One phenylalanine stands out on the patch of ArsD, the arsenical resistance operon repressor from Methanocorpusculum, that this binder is aimed at. It is the only aromatic side chain there, set on a strand among isoleucines, a methionine and a valine. A helix lined with leucine and asparagine runs along one side, and a few polar loop residues sit at the edges. The binder is a small three-helix protein of 94 residues. Everything below, structures and outcomes alike, is computed by a prediction model; no binding was ever measured.

Target, ArsD: MSSMCLYEAKDPDTTHPEYIRITELIEKLKPKGILIERARYDTNPNVARLISLNGEKILPAVVVNNFIMITGRYPTDEEVRQILHVSDSLIERKTHCCCCCIPGYECDE

Starting binder: NEEEEEDEIIKRILREILEKMEEYLDEVEEEIEKSNLKELTKDIKFQNIEILRNQIDALRRAIDKGASPEELIKQLEQLLNDLRLMEIMKKADN

Folding the sequences together gives this model.
């Protein structure tokens, strides 16, 4: 299963609509058992290296299985869904309802 | 015995796959170098390629240490998953 971690600046702008959106998405995914971690930029050596080369403009950064996937913005709901789906397709065949592929939609089947 | 011969065949196949993966990464790096992508985008792609090379090296070490074929195949599947994540990243670049 792919792990996703969101790396943020020390004092992110908590009033920014994208910050609010991603925070709400993360809270929405917790009861489904999907955990997206949030961490400071200096806790990942690959993110820290990229900051030393390019400056803090690469934040927020999204890391999946040690890969830096997205920089300079929060991921969209669709990007989160696509990234998390890759882990499922590698290991198991699943019998999921198609509506489970829609971000924010809960499947009651 | 047949199990030992099968293990050596599997190890040889895995080493060939890893060699081809490294050749692929060399080609991808060359394409990135020739591209007109911004410096930040190139830096991210090069760093992700380095991560993949480290994973290939780790799998080679597992082969050399005699890890079970089941464990080696599992590690290969994880490496292939990471390659697929890299392909998704091409579409996620803004």
């Amino acid at each position: 299963m792919s792990s996703m971690c969101l790396y943020e600046a020390k004092d992110p702008d908590t009033t920014h609509p994208e910050y609010i959106r991603i925070t709400e998405l993360i809270e929405k995914l917790k009861p489904k058992g999907i955990l997206i971690e949030r961490a400071r930029y200096d806790t990942n050596p690959n993110v820290a290296r990229l900051i030393s080369l390019n400056g803090e403009k690469i934040l927020p950064a999204v890391v999946v299985n040690n890969f830096i996937m997205i920089t300079g913005r929060y991921p969209t709901d669709e990007e989160v869904r696509q990234i998390l789906h890759v882990s499922d397709s590698l290991i198991e065949r699943k019998t999921h309802c198609c509506c489970c592929c829609i971000p924010g939609y809960e499947c009651d089947e | 015995n047949e199990e030992e011969e099968e293990d050596e065949i599997i190890k040889r196949i895995l080493r060939e796959i890893l060699e081809k993966m490294e050749e692929y990464l060399d080609e991808v790096e060359e394409e990135i170098e020739k591209s007109n992508l911004k410096e930040l985008t190139k830096d991210i792609k090069f760093q992700n390629i380095e991560i993949l090379r480290n994973q290939i090296d780790a799998l080679r070490r597992a082969i050399d240490k005699g890890a079970s074929p089941e464990e080696l195949i599992k590690q290969l599947e994880q490496l292939l998953n990471d390659l697929r994540l890299m392909e998704i990243m091409k579409k996620a670049d803004n």

The distinctive residue is target Phe67. Its neighbours on the strand are target Ile68, Met69, Ile70 and Thr71, with target Leu50 and Asn54 on one flanking helix and target Gln82 and Ile83 on another. The starting binder has no confidently predicted pose, so at first its contacts cannot be read. It is the current lead as the trials begin, and each swap is made on whichever design leads at the time.

Q: Binder Met89 sits on helix 3, and its contacts in the starting design are uncertain. Would the methionine 89 to histidine variant outcompete the current lead for the target?

A: Plausibly not; the two are predicted to be evenly matched, and the lead stays. The modelled His89 rests against target Met69 and hydrogen-bonds to that residue's backbone. Histidine is polar yet still has a flat ring, which may be why it can replace a greasy side chain here without a predicted cost.

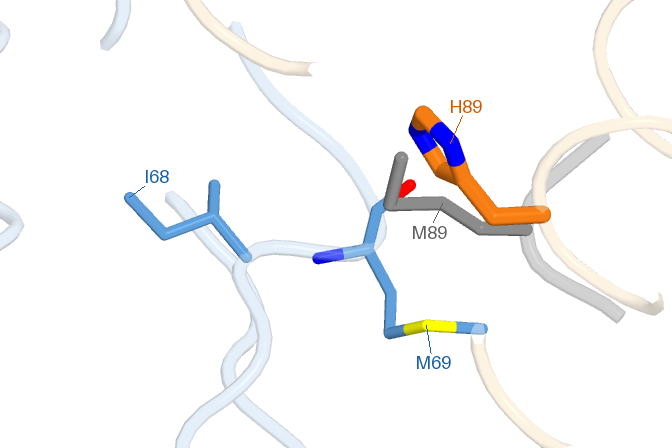
Close-up of methionine 89 to histidine, the old side chain gray, the new one orange and target Ile68 and Met69 blue, with the old binder laid onto the new pose. Dashes in these pictures mark polar contacts in a single prediction; the text follows the consensus of the predictions, so the two can differ.

Q: Binder Lys91 lies near the end of helix 3, with no contact that can be named confidently. Is binding preserved, improved or reduced following lysine 91 to glutamate?

A: Preserved, by prediction, so the lead is unchanged. The swap reverses a charge, yet the new residue has no reliable contact either. The likely reading is that this position has little to do with the target.

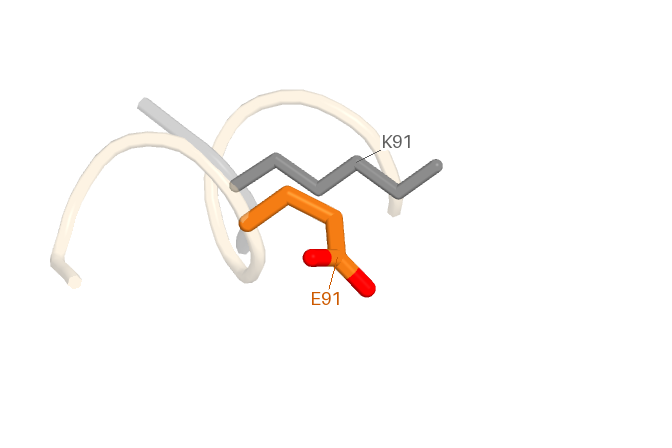
Close-up of lysine 91 to glutamate, with no target residue close enough to be drawn.

Q: Binder Asn48 is on helix 2, and its role in the lead is still unresolved. If we swap asparagine 48 to aspartate, do we lose affinity?

A: Yes, affinity is predicted to fall, and the swap is dropped. No dependable contacts are modelled before or after, so the cause is not visible. The two side chains are close in size, which leaves the added negative charge as the likeliest problem.

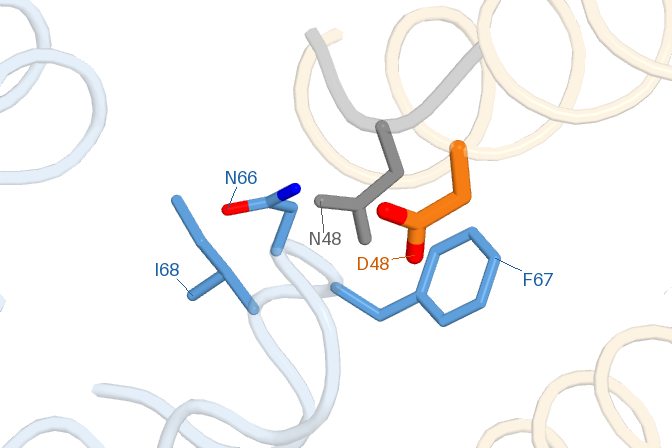
Close-up of asparagine 48 to aspartate, with target Asn66, Phe67 and Ile68.

Q: Two swaps come together: leucine 40 to glutamate on helix 2 and aspartate 82 to threonine on helix 3. Neither old residue has a contact we can trust. What is the binding outcome of the pair?

A: No meaningful shift is predicted, and the lead stands. One swap adds a negative charge and the other removes one, but the model gives no firm contacts for either. Whether both are neutral or one offsets the other cannot be told.

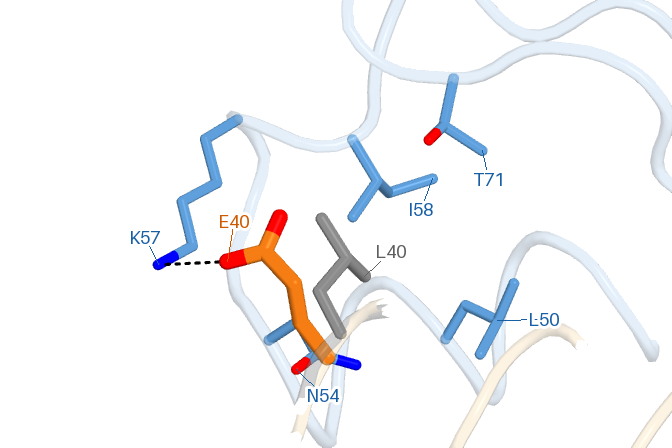
Close-up of leucine 40 to glutamate, with target Leu50, Asn54, Lys57, Ile58 and Thr71.

Q: Binder Arg84 is on helix 3, its partners not yet clear. What does arginine 84 to glutamine do to binding?

A: Nothing notable; predicted binding holds steady and the lead remains. Glutamine is shorter and uncharged, so the positive charge seems not to matter much here, though no reliable contact is modelled to confirm it.

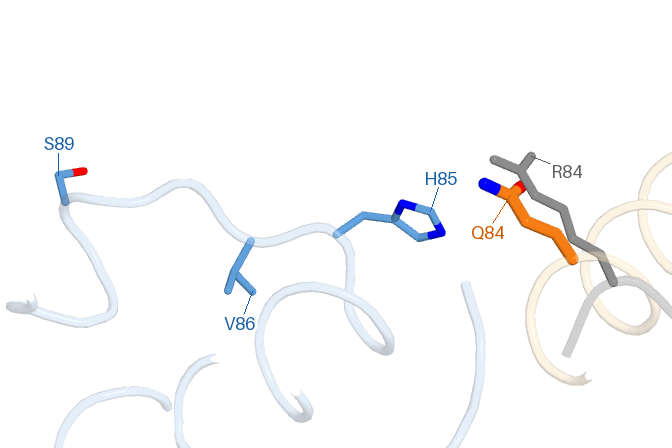
Close-up of arginine 84 to glutamine, with target His85, Val86 and Ser89.

Q: Another pair: aspartate 43 to glutamate on helix 2 and arginine 84 to glutamate on helix 3. Again, the old contacts are undefined. Would this double variant outcompete the current lead?

A: Plausibly not; they are predicted to be evenly matched, and nothing is carried forward. The first swap keeps the charge and only lengthens the side chain. The second reverses a charge, and its lack of visible effect suggests a tolerant position, though the contacts stay unresolved.

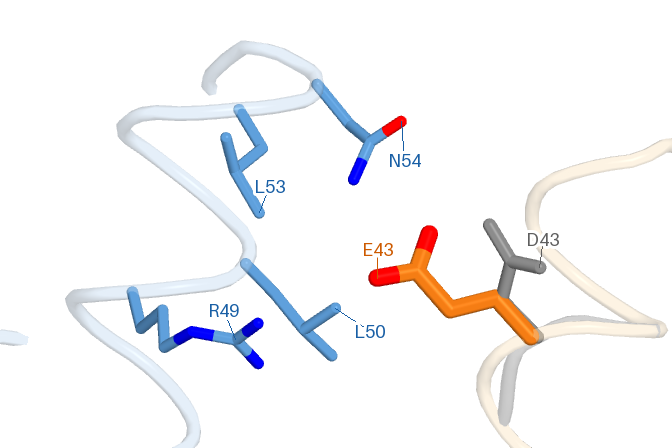
Close-up of aspartate 43 to glutamate, with target Arg49, Leu50, Leu53 and Asn54, the old binder laid onto the new pose.

Q: Binder Ala92 is in the loop just after helix 3, a tiny side chain with no confident contact. Is binding preserved, improved or reduced following alanine 92 to isoleucine?

A: Improved, by prediction, and this variant becomes the current lead. Ile92 now packs against target Ile70 and Ile83. A larger greasy side chain probably covers oily surface that alanine is too small to reach. From here on, the lead's contacts can be read.

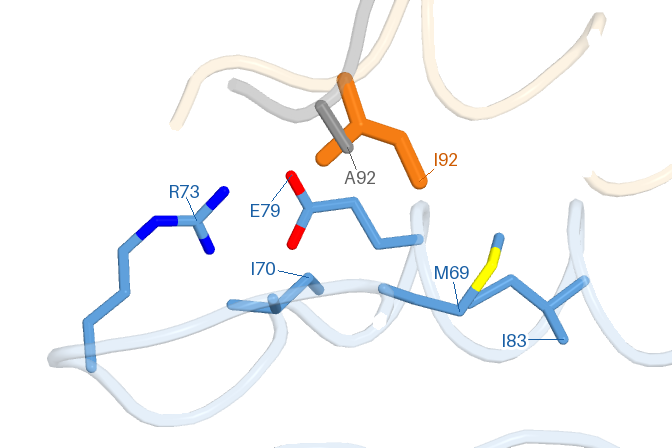
Close-up of alanine 92 to isoleucine, with target Met69, Ile70, Arg73, Glu79 and Ile83.

Q: Binder Ile44, on helix 2, packs against target Leu50, Ile68 and Thr71. If we swap isoleucine 44 to leucine, do we lose affinity?

A: No, affinity is predicted to be kept, without a gain, so the lead stays. Leu44 holds on to target Ile68 but not to Leu50 or Thr71, while binder Ile88 picks up target Met69. The losses and the gain may roughly cancel, as the two side chains are equally greasy and differ only in shape.

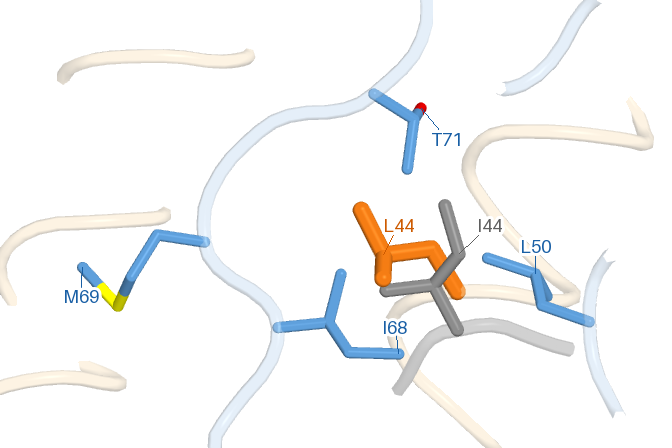
Close-up of isoleucine 44 to leucine, with target Leu50, Ile68, Met69 and Thr71.

Q: Binder Leu40, on helix 2, packs against target Asn54 and Ile58, while binder Arg84, on helix 3, only grazes target Val86. What is the binding outcome of leucine 40 to isoleucine together with arginine 84 to tyrosine?

A: No meaningful shift is predicted, and the lead is kept. Ile40 touches the same two target residues, as expected for a side chain of equal size and greasiness. Tyr84 makes only slight contact, now with target Gln82.

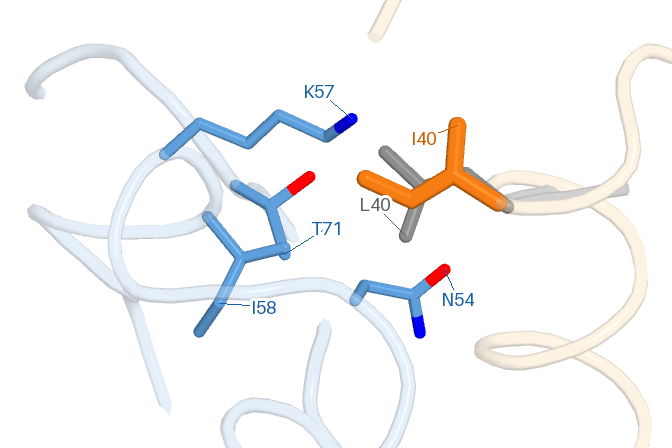
Close-up of leucine 40 to isoleucine, with target Asn54, Lys57, Ile58 and Thr71.

Q: Binder Asn81, on helix 3, hydrogen-bonds to target Ser2 and packs on target Leu90. What does asparagine 81 to valine do to binding?

A: Nothing notable; it is predicted to hold steady, and the lead does not change. Val81 cannot make the hydrogen bond with its side chain but still packs on Leu90. Elsewhere, binder Ile88 gains target Met69, while binder Gln47 loses target Asn46 and binder Leu85 loses target Phe67. That single polar contact at the edge seems dispensable.

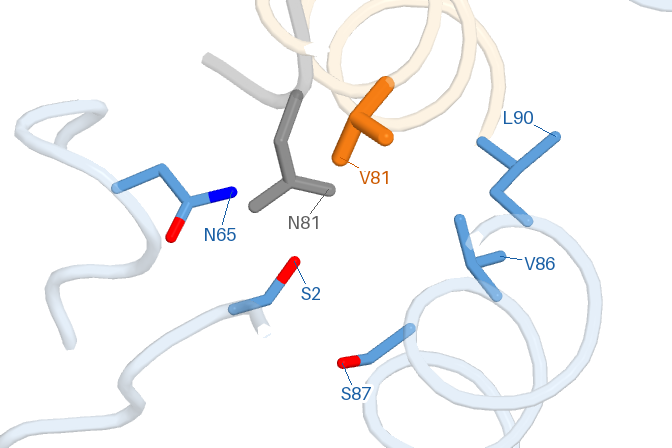
Close-up of asparagine 81 to valine, with target Ser2, Asn65, Val86, Ser87 and Leu90.

Q: Binder Leu85, on helix 3, packs against target Val64, Asn65, Phe67 and Val86. Its neighbour Met86 only brushes Phe67. Would the variant with leucine 85 to valine and methionine 86 to glutamine outcompete the current lead?

A: No, plausibly it would lose; the pair is predicted to bind worse and is dropped. The contacts of both residues can no longer be placed with confidence. Both swaps shrink the greasy surface on offer, which may be the cause, but the trial cannot say which matters more.

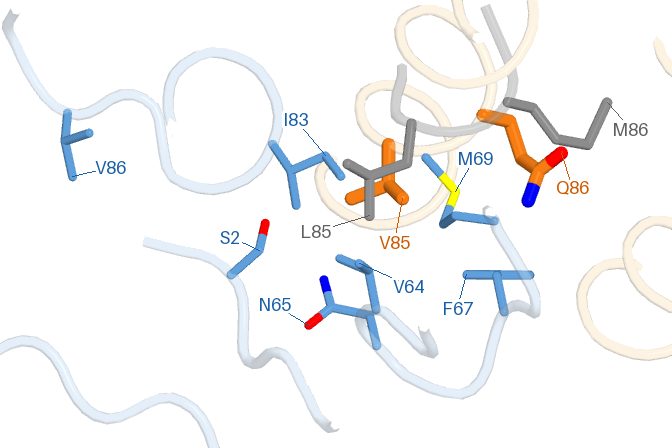
Close-up of leucine 85 to valine and methionine 86 to glutamine, with target Ser2, Val64, Asn65, Phe67, Met69, Ile83 and Val86.

Q: Binder Ile51, on helix 2, packs against target Asn46, Asn66 and Phe67, and binder Leu85 still covers target Val64, Asn65, Phe67 and Val86. Is binding preserved, improved or reduced following isoleucine 51 to threonine with leucine 85 to glutamine?

A: Reduced, by prediction, so the lead stays. Thr51 gains a hydrogen bond to target Asn46, but neither new residue packs on Phe67. Gln85 makes only glancing contacts. Binder Asp82 also loses its hydrogen bond to target Asn65, and the backbone of binder Asp93 loses one to target Arg73. Two polar side chains are probably a poor match for the aromatic ring, though the blame cannot be divided.

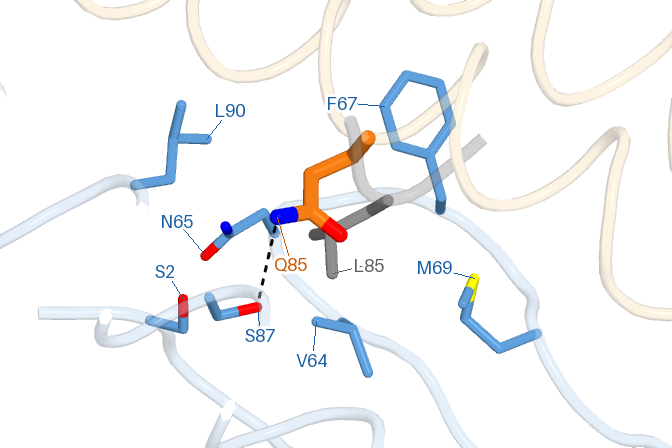
Close-up of leucine 85 to glutamine, with target Ser2, Val64, Asn65, Phe67, Met69, Ser87 and Leu90.

Q: Binder Leu40 packs against target Asn54 and Ile58. If we swap leucine 40 to phenylalanine, do we lose affinity?

A: No, affinity is predicted to be kept, and the lead is unchanged. Phe40 leans on the same two target residues. The extra bulk seems to be accommodated without reaching anything new.

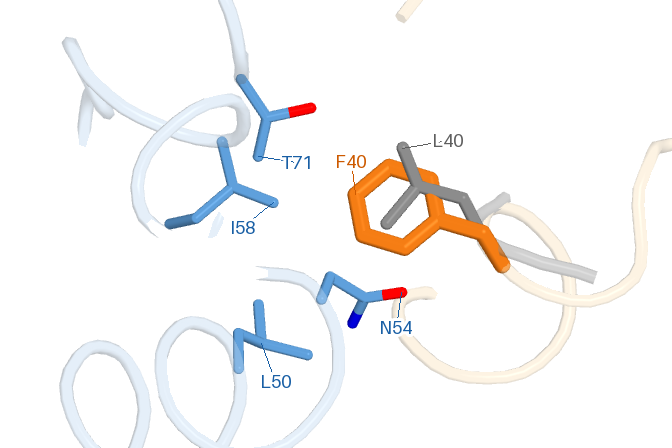
Close-up of leucine 40 to phenylalanine, with target Leu50, Asn54, Ile58 and Thr71.

Q: Binder Ile51 packs against target Asn46, Asn66 and Phe67, and binder Met89 packs on target Met69. What is the binding outcome of isoleucine 51 to lysine together with methionine 89 to arginine?

A: A reduction is predicted, and neither swap is kept. Yet new hydrogen bonds appear: Lys51 to the backbone of target Asn65, and Arg89 to the backbone of target Ile68 and Met69. Both residues also keep some packing. Against that, binder Leu85 loses Phe67 and the backbone of binder Asp93 loses target Arg73. Placing two positive charges against a greasy surface may cost more than the new bonds return.

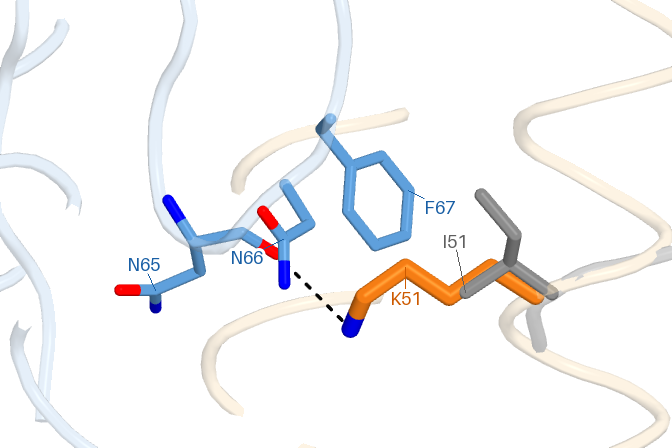
Close-up of isoleucine 51 to lysine, with target Asn65, Asn66 and Phe67, the old binder laid onto the new pose.

Q: Binder Gln47, on helix 2, packs on target Asn46 and hydrogen-bonds to its backbone. Binder Leu85 packs against target Val64, Asn65, Phe67 and Val86. What does glutamine 47 to leucine with leucine 85 to lysine do to binding?

A: Nothing notable; predicted binding holds steady, and the lead remains. Lys85 keeps only a faint touch on Asn65, and binder Asp82 loses its hydrogen bond there. In return, Leu47 reaches target Ile68, and binder Glu50 forms a salt bridge with target Arg49. These gains may offset the loss at position 85, but the pair was not separated.

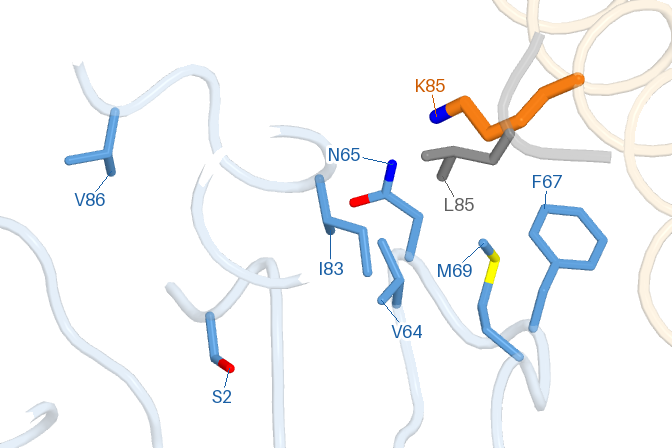
Close-up of leucine 85 to lysine, with target Ser2, Val64, Asn65, Phe67, Met69, Ile83 and Val86.

Q: Binder Asn48 packs on target Phe67 and hydrogen-bonds to the backbone of target Ile68, while binder Met89 packs on target Met69. Would the variant with asparagine 48 to histidine and methionine 89 to histidine outcompete the current lead?

A: Yes, plausibly it would, by a large predicted margin, and both swaps are carried forward. His48 and His89 keep the contacts of the residues they replace, and binder Ile88 now packs on target Met69 and Ile83. Those modest gains do not fully explain so large an effect. A histidine ring against Phe67 may help, but the trial cannot share out the credit.

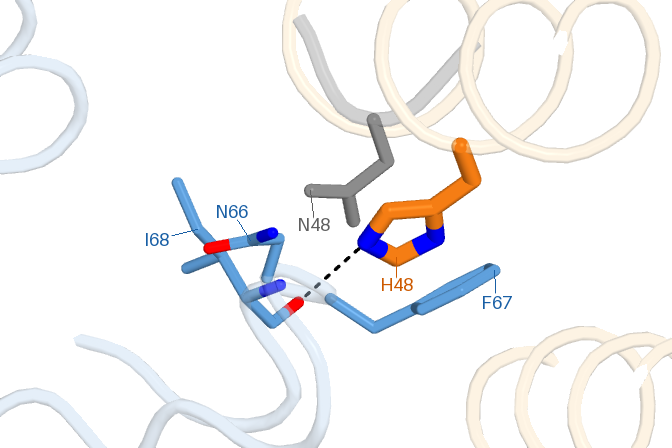
Close-up of asparagine 48 to histidine, with target Asn66, Phe67 and Ile68.

Q: Binder Asn94, the last residue of the chain, lightly touches target Met69, Ile70, Thr71 and Arg73. Is binding preserved, improved or reduced following asparagine 94 to glutamine?

A: Preserved, by prediction, so the lead stays as it is. Gln94 hydrogen-bonds to the backbone of target Met69, but binder Leu40 loses its packing on target Ile58. The two changes may balance, and the chemistry of the side chain is otherwise much the same.

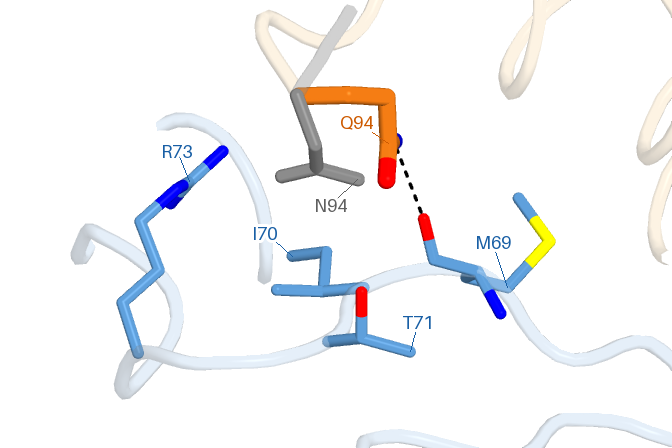
Close-up of asparagine 94 to glutamine, with target Met69, Ile70, Thr71 and Arg73.

Q: Binder Ile44 returns, now in the lead that carries Ile92, His48 and His89, where it packs against target Leu50 and Ile68. If we swap isoleucine 44 to leucine, do we lose affinity?

A: No, we are predicted to gain it, and the swap is adopted. Leu44 keeps both partners, but the whole pose shifts. Binder Leu85 gains target Ile83, and binder Asn94 packs on target Ile70 and Thr71. In exchange, Leu40 loses Ile58, His48 loses its hydrogen bond to the Ile68 backbone, and Ile51 loses Asn66. The same swap made no difference earlier, so its benefit probably depends on the surroundings.

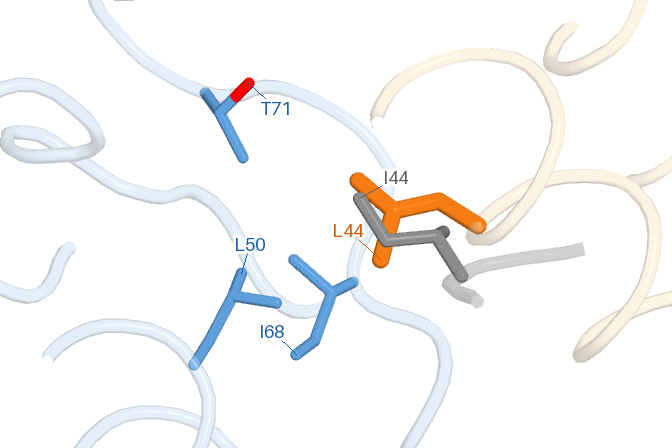
Close-up of isoleucine 44 to leucine, with target Leu50, Ile68 and Thr71.

The best design overall is therefore the starting binder with four swaps: alanine 92 to isoleucine, asparagine 48 to histidine, methionine 89 to histidine and isoleucine 44 to leucine. It is predicted to bind far better than the start, in a confident pose.

Final binder: NEEEEEDEIIKRILREILEKMEEYLDEVEEEIEKSNLKELTKDLKFQHIEILRNQIDALRRAIDKGASPEELIKQLEQLLNDLRLMEIHKKIDN

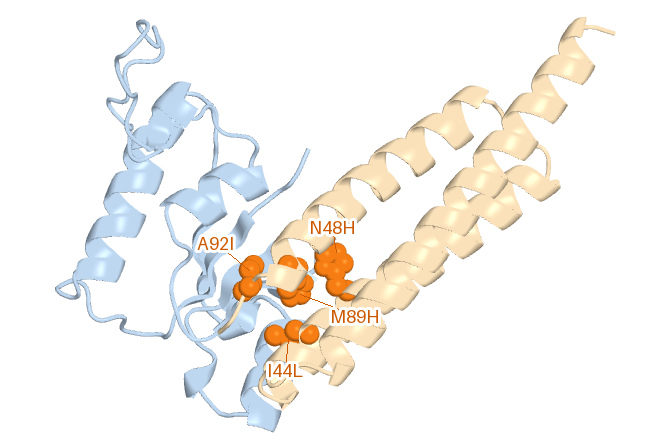
The whole final complex, target pale blue and binder pale orange, with the side chains that differ from the start shown as orange spheres.

What does this target want from a binder? The predictions favor a greasy core with polar contacts at its rim. On helix 2, Leu44 covers target Leu50 and Ile68, while His48 and Ile51 meet Phe67. On helix 3, Leu85 packs around Val64, Phe67 and Ile83, Ile88 bridges Met69, Gln82 and Ile83, and His89 sits on Met69. In the loop, position 92 wants bulk and grease: isoleucine there, against Met69 and Ile70, is the clearest single gain. Around this core, binder Asn81, Asp82 and Arg84 hydrogen-bond to target residues that include Ser2 and Asn65.

Some positions look forgiving. Position 40 accepts isoleucine or phenylalanine, and position 84 accepts glutamine, glutamate or tyrosine, some of these tested only alongside other swaps. Valine at 81 and glutamine at 94 also cost nothing in the predictions.

The predictions disfavor aspartate at position 48. They also give reason for caution about polar or charged replacements at 51, which fared worse both times, though always with a partner swap. Position 85 is less settled: valine and glutamine came with losses, lysine with none, each in a pair. Histidine at 48 and 89 is favored as a pair, with the share of each unknown. The broader lesson is that a new hydrogen bond does not reliably repay lost greasy contact here, and that a swap with no effect in one design may be worth trying again once its surroundings change.